Mutations in a nanobody designed against the DNA ligase 4 BRCT domain

The target was the BRCT domain of DNA ligase 4 from Coprinopsis cinerea.

Target sequence: DPDVIFKHLCFYLDSPANAQRHGMATRPKYEAAITKSFEEVEKLIKDNGGKIVDLDEPKLTHVVLDKRDDSRRVELMKRTSKPRRRHLVLSDYIEACIDEGTLLDEEGESF

Starting nanobody, numbered sequentially along the chain: EVQLVESGGGLVQAGGSLRLSCVASGITLSRSLRAWYRQPPGNERDWVATIASKYKSYADSVKGRFTVSRDNAKNTLYLQMNSLEPEDTATYYCWDLRNDIWGQGTLVTVSS

Folding the sequences together gives this model.
């Protein structure tokens, strides 16, 4: 059911603004394009049954990076290993899932 | 242990073509999201292309000229580069997000 692909999933989007709010380093390169891209990704997630949450949310399931700004990857991996493992994905994961009409394996593992 | 090994780079004249390969070991490339990046001399690494299952996306600068593909039987990602320009000169990397692993890179030099 494409309208509920992301049902029960909660996503944190690692936008420049969100990174700043959490005291993480940001890079100015592509900042405007990344911000716009995450606005589009947010709509895609919500339109398909998902929720946007903050990094500290206990129900967080996925942390989303933009392909053009991977500089916070290691720090996000550390923050997402507790209290439960979260999936770290590129924003393309959202589009790919919608294009295929089903959740894809984030890391070669099932949900 | 997870390893990524890029190959296929070299010196090529503008207008030419190359096909890059990224062979993965220790991990299966099934439906996983994978990406190609490049680092031009003296510049930061830039995204080139992403593939996940049948989904593909490309940076504007390479659309229509580059094609990403995957051969699951060989556990290999490919980047077909056509109509190469001097601006495509860079070291090309494949990248596995989960394991924080980059390959060693393969150098592509495009002469005018």
């Amino acid at each position: 059911d494409p309208d509920v692909i992301f049902k029960h999933l909660c996503f944190y989007l690692d936008s420049p603004a969100n990174a700043q709010r959490h005291g993480m380093a940001t890079r100015p390169k592509y900042e405007a394009a990344i911000t716009k891209s995450f606005e589009e990704v947010e709509k895609l997630i919500k339109d398909n049954g998902g929720k946007i949450v903050d990094l500290d949310e206990p129900k967080l399931t996925h942390v989303v990076l933009d392909k053009r700004d991977d500089s916070r990857r290691v720090e996000l991996m550390k923050r997402t290993s507790k209290p439960r493992r979260r999936h770290l994905v590129l924003s393309d994961y959202i589009e790919a899932c919608i294009d295929e009409g089903t959740l894809l394996d984030e890391e070669g593992e099932s949900f | 242990e997870v390893q990524l090994v890029e190959s296929g780079g070299g010196l090529v004249q503008a207008g030419g073509s190359l096909r890059l390969s990224c062979v993965a070991s220790g991990i299966t490339l099934s439906r996983s999201l994978r990406a190609w990046y490049r680092q031009p001399p003296g510049n930061e690494r830039d995204w080139v292309a992403t593939i996940a299952s049948k989904y593909k996306s490309y940076a504007d600068s390479v659309k229509g000229r580059f094609t990403v593909s995957r051969d699951n039987a060989k556990n290999t990602l490919y980047l077909q580069m056509n109509s190469l320009e001097p601006e495509d000169t860079a070291t090309y990397y494949c990248w596995d997000l989960r394991n924080d692993i980059w390959g060693q890179g393969t150098l592509v030099t495009v002469s005018s």

All structures and outcomes described here were computed rather than measured, and real binding may differ.

Trial 1. When S30M/R31K/S57G was introduced into the starting design, predicted binding was essentially unchanged. In CDR1, M30 brushed target E109 where serine had no steady partner, and K31 stayed at the fringe of target L104 and D105. In CDR2, G57 gave up a hydrogen bond to target D92, and binder Y55 lost its bond to target E95. These bonds were either dispensable or offset by new packing of binder L33 on target Y93 and binder S53 on target L104. The starting design was retained.

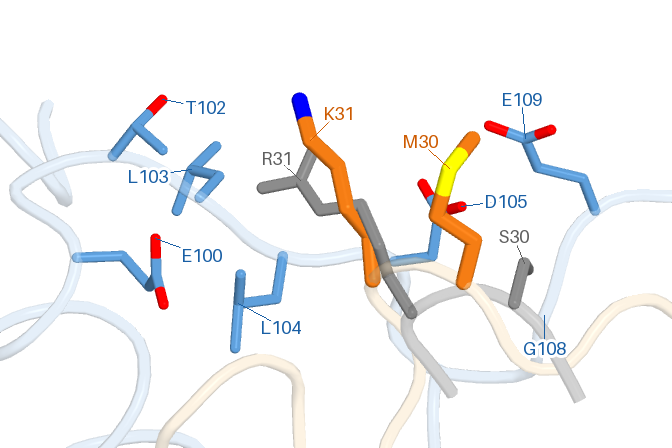
R31K and S30M near target L104, D105 and E109, with old side chains in gray, new ones in orange and target residues in blue. In every panel, a dashed line is a polar contact in that particular model; the description keeps to bonds found in a majority of the models.

Trial 2. Carrying L97F, the binder formed a predicted interaction that roughly matched that of the starting design. In CDR3, L97 had packed against target R73 and the hydrophobic strand residues L88, V89 and L90, whereas F97 packed only on V89. The aromatic ring was tolerated despite its narrower contact, but was not adopted.

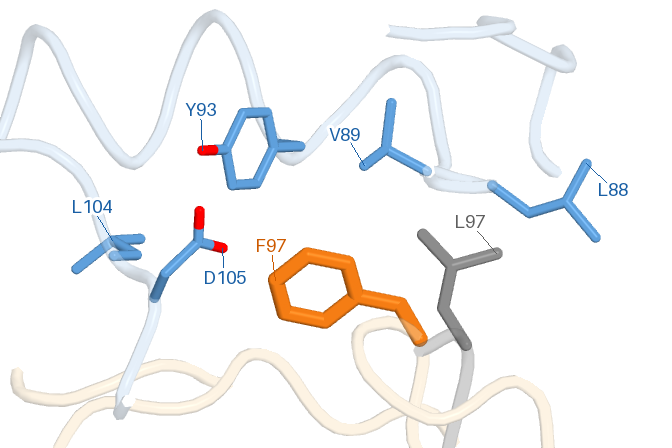
L97F near target L88, V89 and Y93, with the old binder superimposed on the new pose.

Trial 3. Relative to the starting design, S32N/L33Y/S57K greatly weakened the predicted association. S32 had grazed target D105 and E107, L33 had packed on target L90 and D92, and S57 had hydrogen-bonded to D92. The variant could not be placed reliably. Larger side chains may have crowded the surface around D92, but no mutation could be singled out.

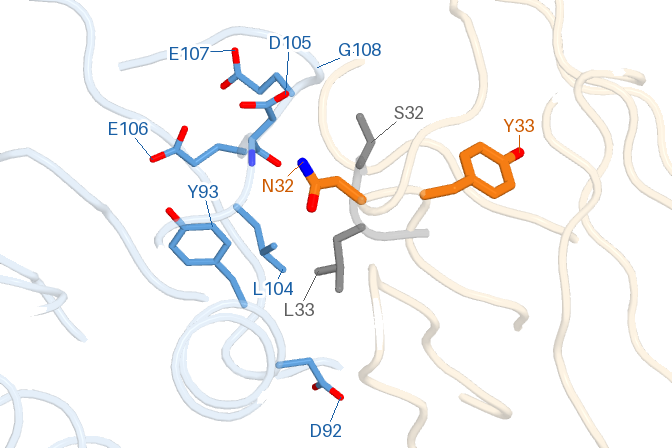
L33Y and S32N, overlaid on the earlier pose, near target D92, Y93, D105 and E107.

Trial 4. With T50R/L97E/R98K introduced, predicted binding was much weaker than for the starting design. T50 in CDR2 had rested on target D92, L97 on the target's hydrophobic strand, and R98 on target E107, whose backbone it also hydrogen-bonded. No dependable pose emerged. Burying a carboxylate against that strand would probably be costly, although L97E was not tested alone.

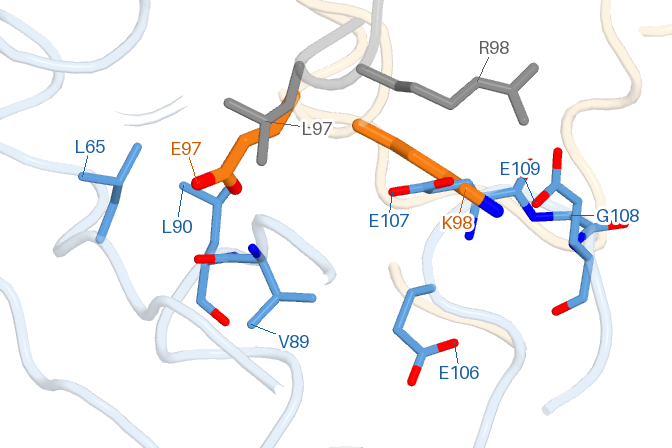
L97E and R98K, overlaid on the earlier pose, near target V89, L90 and E107.

Trial 5. Carrying L33V/K54Y/D100W, the binder was predicted to interact more weakly than the starting design. The mutations shortened the side chain on target L90 and D92, replaced a CDR2 lysine whose backbone bonded to target E100, and removed the CDR3 carboxylate that formed a salt bridge with target R73. The new arrangement was too uncertain to show which change mattered.

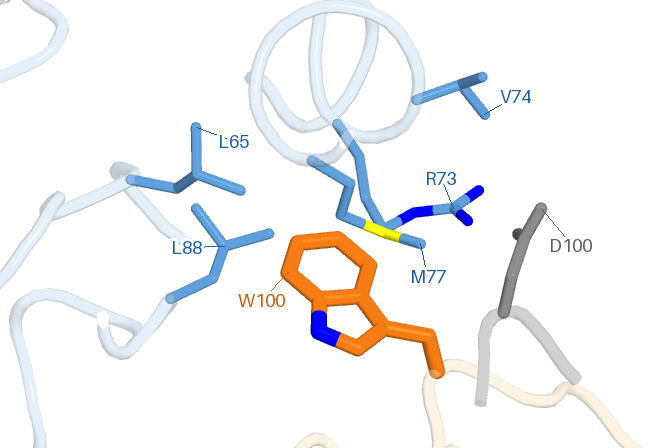
D100W, overlaid on the earlier pose, near target R73, V74 and M77.

Trial 6. Relative to the starting design, L33R/S53P/L97I sharply weakened the modelled association. The variant had no trustworthy pose, so only the old contacts offered clues. R33 brought charge to a position that had packed on target L90, P53 lacked the hydroxyl of the serine that had bonded to target E100, and I97 altered the shape presented to the target strand. Any of these could have contributed.

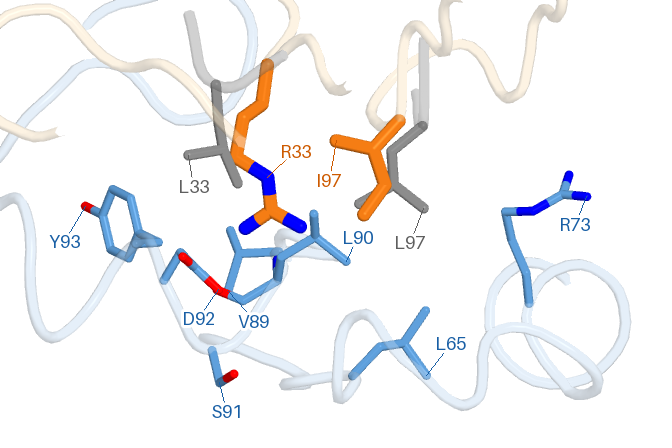
L33R and L97I, overlaid on the earlier pose, near target V89, L90 and D92.

Trial 7. When R31M/A52R/S53F was introduced into the starting design, predicted binding fell steeply. R31 and A52 had made only glancing contacts, including with target L104, while S53 had packed on and hydrogen-bonded to target E100. Bulky residues at 52 and 53 may have fitted poorly against the target helix bearing A96 and E100, but the pose was too uncertain to confirm this.

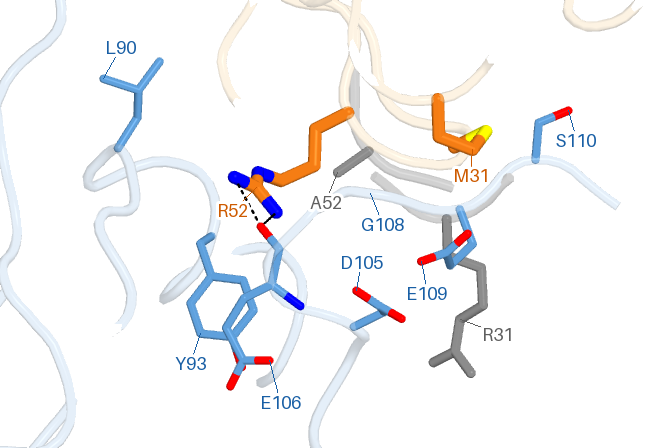
A52R and R31M with target L90, Y93, D105 and E109.

Trial 8. Carrying A52G/L97F/D100N, the binder was expected to bind about as well as the starting design. F97 packed on target R73, L88, V89 and L90 and added a backbone hydrogen bond to R73. N100 stayed against R73 without the salt bridge, and G52 only grazed target E100. Binder S53 and S57 lost their hydrogen bonds, and binder L33 shifted from target L90 to Y93. Gains and losses may have cancelled, and the starting design remained the best design so far.

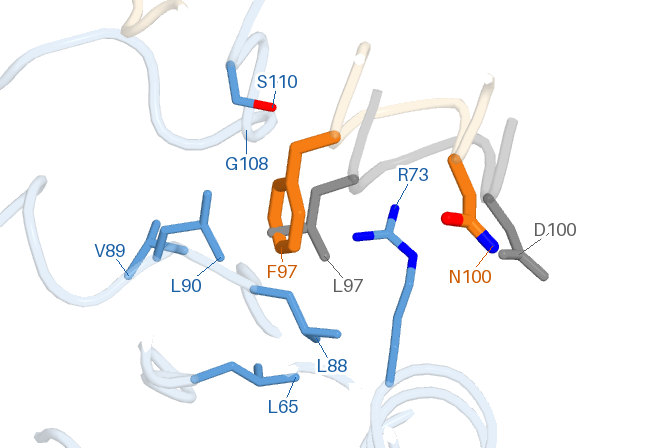
L97F and D100N near target R73, L88, V89 and L90.

Trial 9. Relative to the starting design, L33V/A52G/D100N greatly weakened the computed association. No reliable complex was obtained. A52G/D100N had been tolerated alongside L97F in trial 8, and L33V had also been present in the weaker variant of trial 5. Valine may therefore have been too short to replace leucine against target L90 and D92, although the absence of F97 could also have mattered.

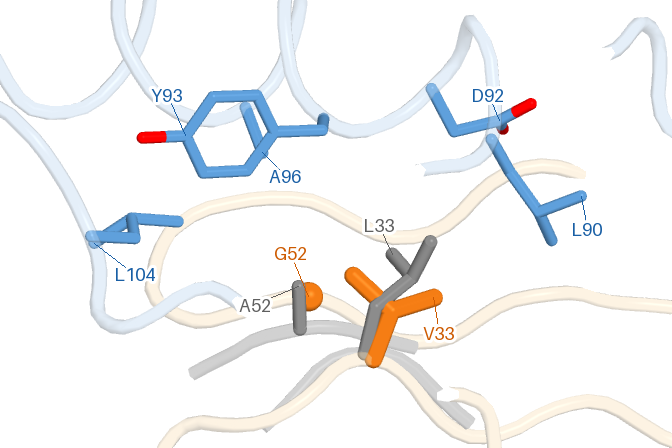
L33V and A52G, overlaid on the earlier pose, near target L90, D92 and A96.

Trial 10. When L33I/L97F/D100N was introduced into the starting design, predicted binding was greatly improved. The pose shifted, and I33 kept target L90 while exchanging D92 for S110 and F111. F97 retained leucine's partners, reached target L65 and F111, and made a backbone hydrogen bond to target R73, on which N100 packed without a salt bridge. Binder Y37 gained packing on target D70, and binder R45 and R98 gained backbone hydrogen bonds to target R27 and R73, respectively, while binder K54 and Y55 lost their hydrogen bonds. The variant differed from trial 8 only in having I33 and keeping A52, suggesting that one or both helped the ring settle into the hydrophobic patch. All three mutations were carried forward.

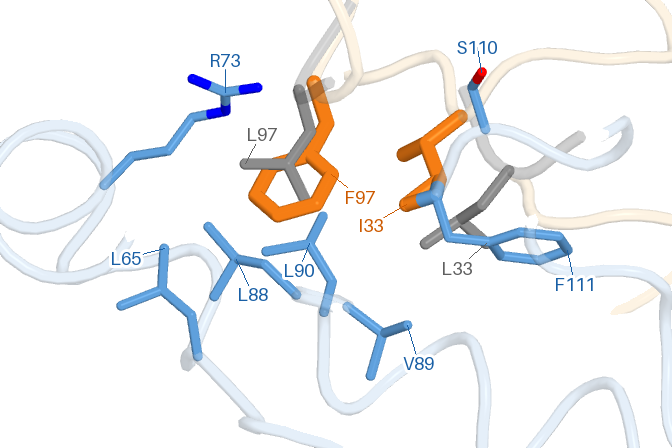
L97F and L33I near target L65, R73, L88, V89, L90, S110 and F111.

Trial 11. Carrying R34I, the binder formed a stronger predicted interaction than the best design so far. Neither residue at this CDR1 position made steady contact with the target. Nearby, binder R31 gained packing on target F111, and binder I33 moved from target L90 to Y93. The benefit was presumably indirect, perhaps through the conformation of CDR1. R34I was carried forward with L33I/L97F/D100N.

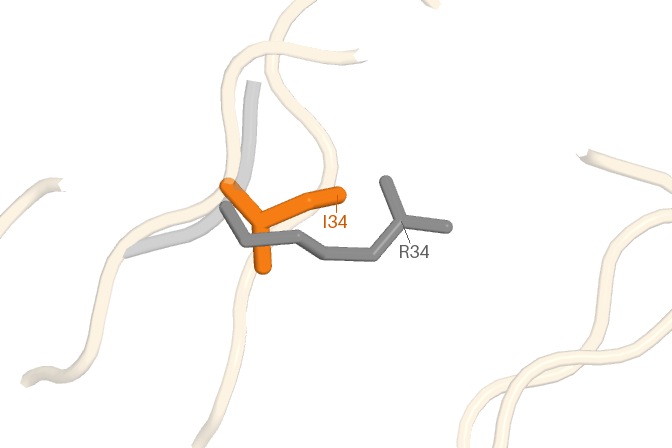
R34I, with no target residue close enough to be drawn.

Trial 12. Relative to the best design so far, I33H greatly weakened the predicted association. Histidine packed on target Y93 as isoleucine had, and only the contact of binder R31 with target F111 was lost, so the contacts explained little. A flat, polar ring may have suited this site less well than an aliphatic side chain of the proper size.

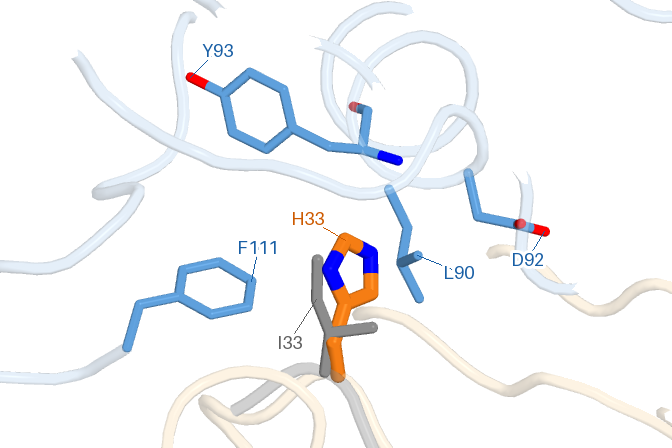
I33H near target L90, D92, Y93 and F111.

Trial 13. When T28N was introduced into the best design so far, modelled binding was left essentially unchanged. T28 in CDR1 had only skimmed target E109, and N28 had no steady partner, consistent with a peripheral position that contributed little. The mutation was not kept.

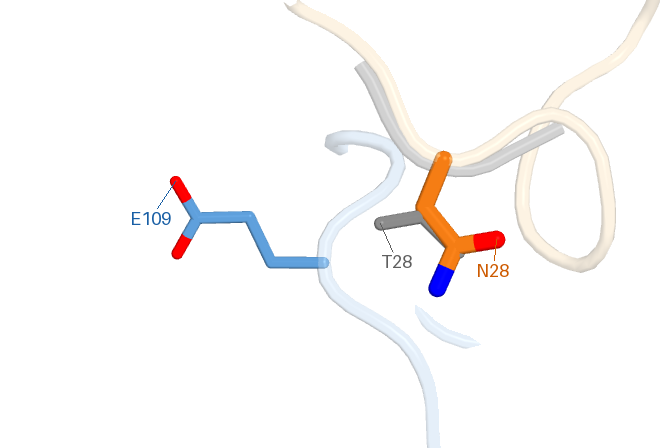
T28N near target E109.

Trial 14. Carrying T50Y, the binder was predicted to interact far more weakly than the best design so far. Y50 kept threonine's contact with target D92 and also reached L90, but binder R31 and I33 lost their packing on target F111 and Y93, respectively. The large ring may have gained its contact by displacing CDR1.

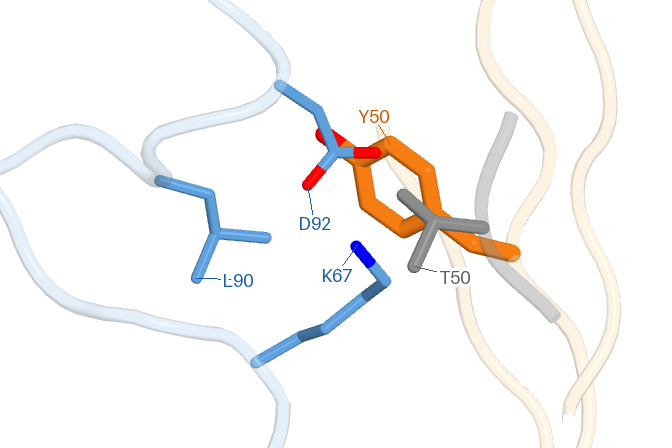
T50Y near target K67, L90 and D92.

Trial 15. Relative to the best design so far, S57A did not appreciably alter the predicted association. The hydrogen bond to target D92 gave way to faint contact with K67 and D92, while binder K54 gained packing on target E100. As in trial 1, the hydroxyl appeared dispensable. Binder R31 also left target F111, suggesting that this loss alone did not account for trials 12 and 14. S57 was retained.

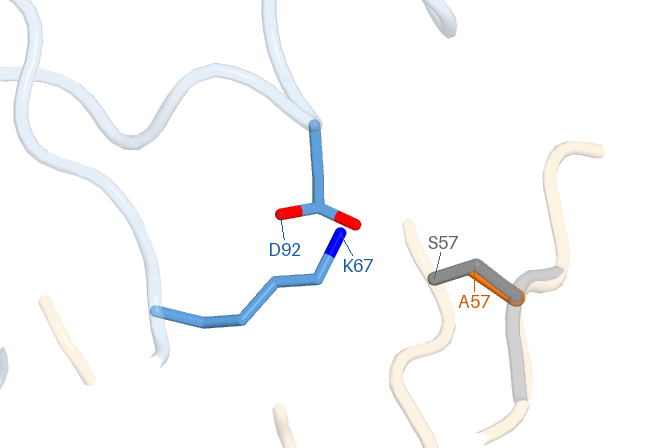
S57A near target K67 and D92.

Trial 16. When I27K/F97V/N99D was introduced into the best design so far, predicted binding was greatly weakened. Binder position 27 had no steady contact before or after, and N99D removed only a marginal one with target R73. V97 still packed on target L88, V89 and L90 but lost both packing and the backbone hydrogen bond with R73. Elsewhere, binder R31 moved from target F111 to D105, and binder Y55 regained its bond to target E95. The smaller residue at 97 was the likeliest cause, though it was not isolated.

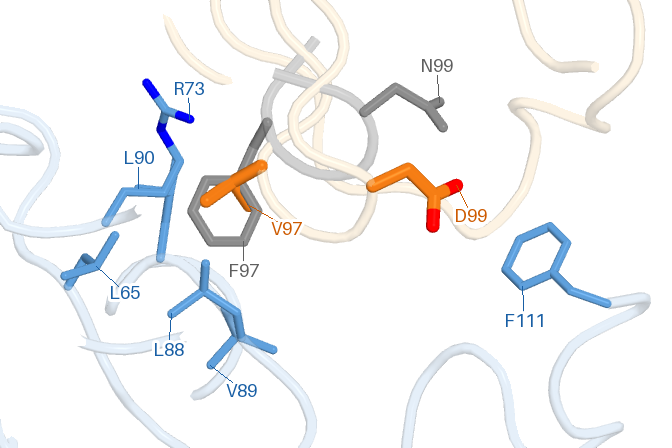
F97V and N99D near target R73, L88, V89 and L90.

Trial 17. Carrying F97L, the binder formed a much weaker computed interaction than the best design so far. Leucine kept the same target partners, R73, L88, V89 and L90, and the backbone hydrogen bond. Binder I33 regained target L90 and binder R31 lost target F111, changes that hardly explained the drop. Because the opposite exchange had been neutral in trial 2, the ring's advantage apparently depended on the other mutations, perhaps because it filled the patch better in the shifted pose.

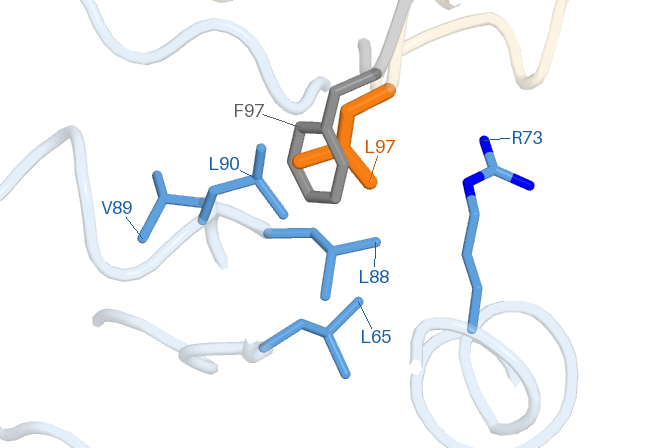
F97L near target L65, R73, L88, V89 and L90.

Trial 18. Relative to the best design so far, S57R greatly weakened the predicted association. Arginine replaced the hydrogen bond to target D92 with packing on D92 and A96 and a salt bridge to target D99. The pose shifted, bringing binder Y55 onto target Y93 and L104. Binder R31 and I33 lost their packing, and binder D46 lost its salt bridge with target K29. The charge suited this acidic helix, but accommodating the long side chain seemed to disturb the wider interface.

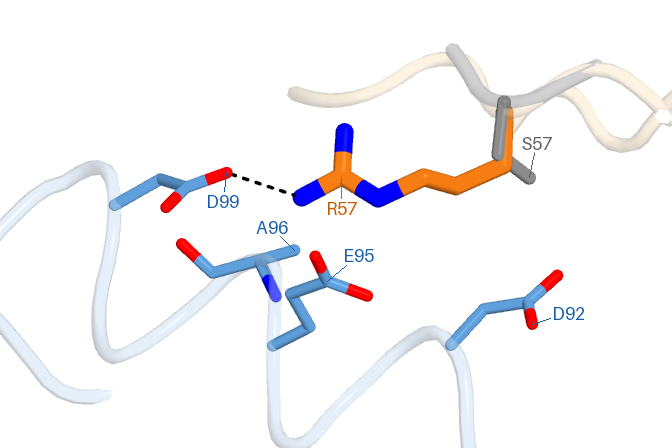
S57R near target D92, E95, A96 and D99, with the old binder superimposed on the new pose.

Trial 19. When N100S was introduced into the best design so far, predicted binding stayed about the same. Serine packed on target R73 as asparagine had. Binder F97 gained target L65, while binder R31 and W95 lost target F111 and L90, respectively. Either small polar residue appeared adequate, and N100 was retained.

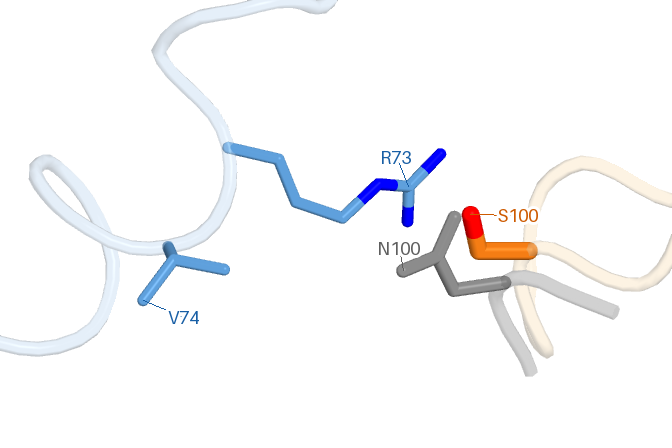
N100S near target R73 and V74.

The best design overall was that of trial 11, carrying L33I/R34I/L97F/D100N. It was predicted to bind far better than the starting design, and its interface was modelled with moderate confidence.

Final sequence: EVQLVESGGGLVQAGGSLRLSCVASGITLSRSIIAWYRQPPGNERDWVATIASKYKSYADSVKGRFTVSRDNAKNTLYLQMNSLEPEDTATYYCWDFRNNIWGQGTLVTVSS

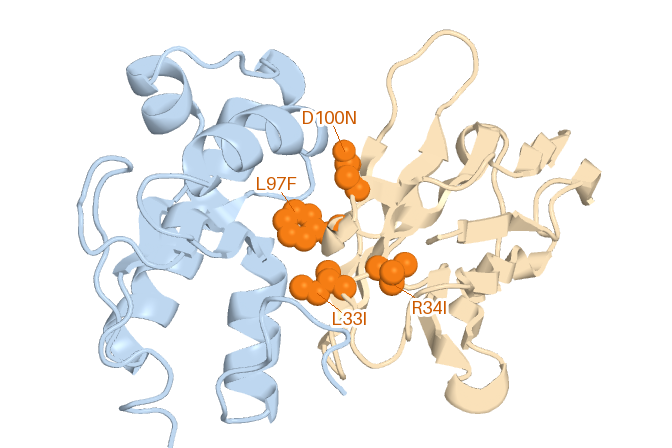
The whole final complex, with the target in pale blue, the binder in pale orange and the side chains of L33I/R34I/L97F/D100N as orange spheres.

The predictions favored a binder that covered the target's L88, V89 and L90 strand and nearby R73 with phenylalanine at position 97, and that placed isoleucine at position 33 against target Y93. These residues brought their gain in combination, together with N100, and F97 alone gave none. Isoleucine at binder position 34 helped further without steady contact of its own. At binder position 100, a small neutral polar residue sufficed against target R73, with no need for a salt bridge.

The modelled interface also rested on binder residues that were never varied: Y37 and W47 at target K67, E44, R45 and D46 at target R27, K29 and Y30, Y55 on the acidic helix, and W95 and W102 at target D70. Binder S53 and R98, bonded to target E100 and E107, were changed only in combinations, so their individual importance remained unresolved.

The predictions disfavored smaller aliphatic residues at binder position 97 in the final design, histidine at 33 and, less certainly, valine, tyrosine or arginine there. Facing target D92, they favored small side chains, with threonine at 50 and serine or alanine at 57. Bulky replacements at those positions were predicted to weaken binding even when they added contacts or a complementary charge.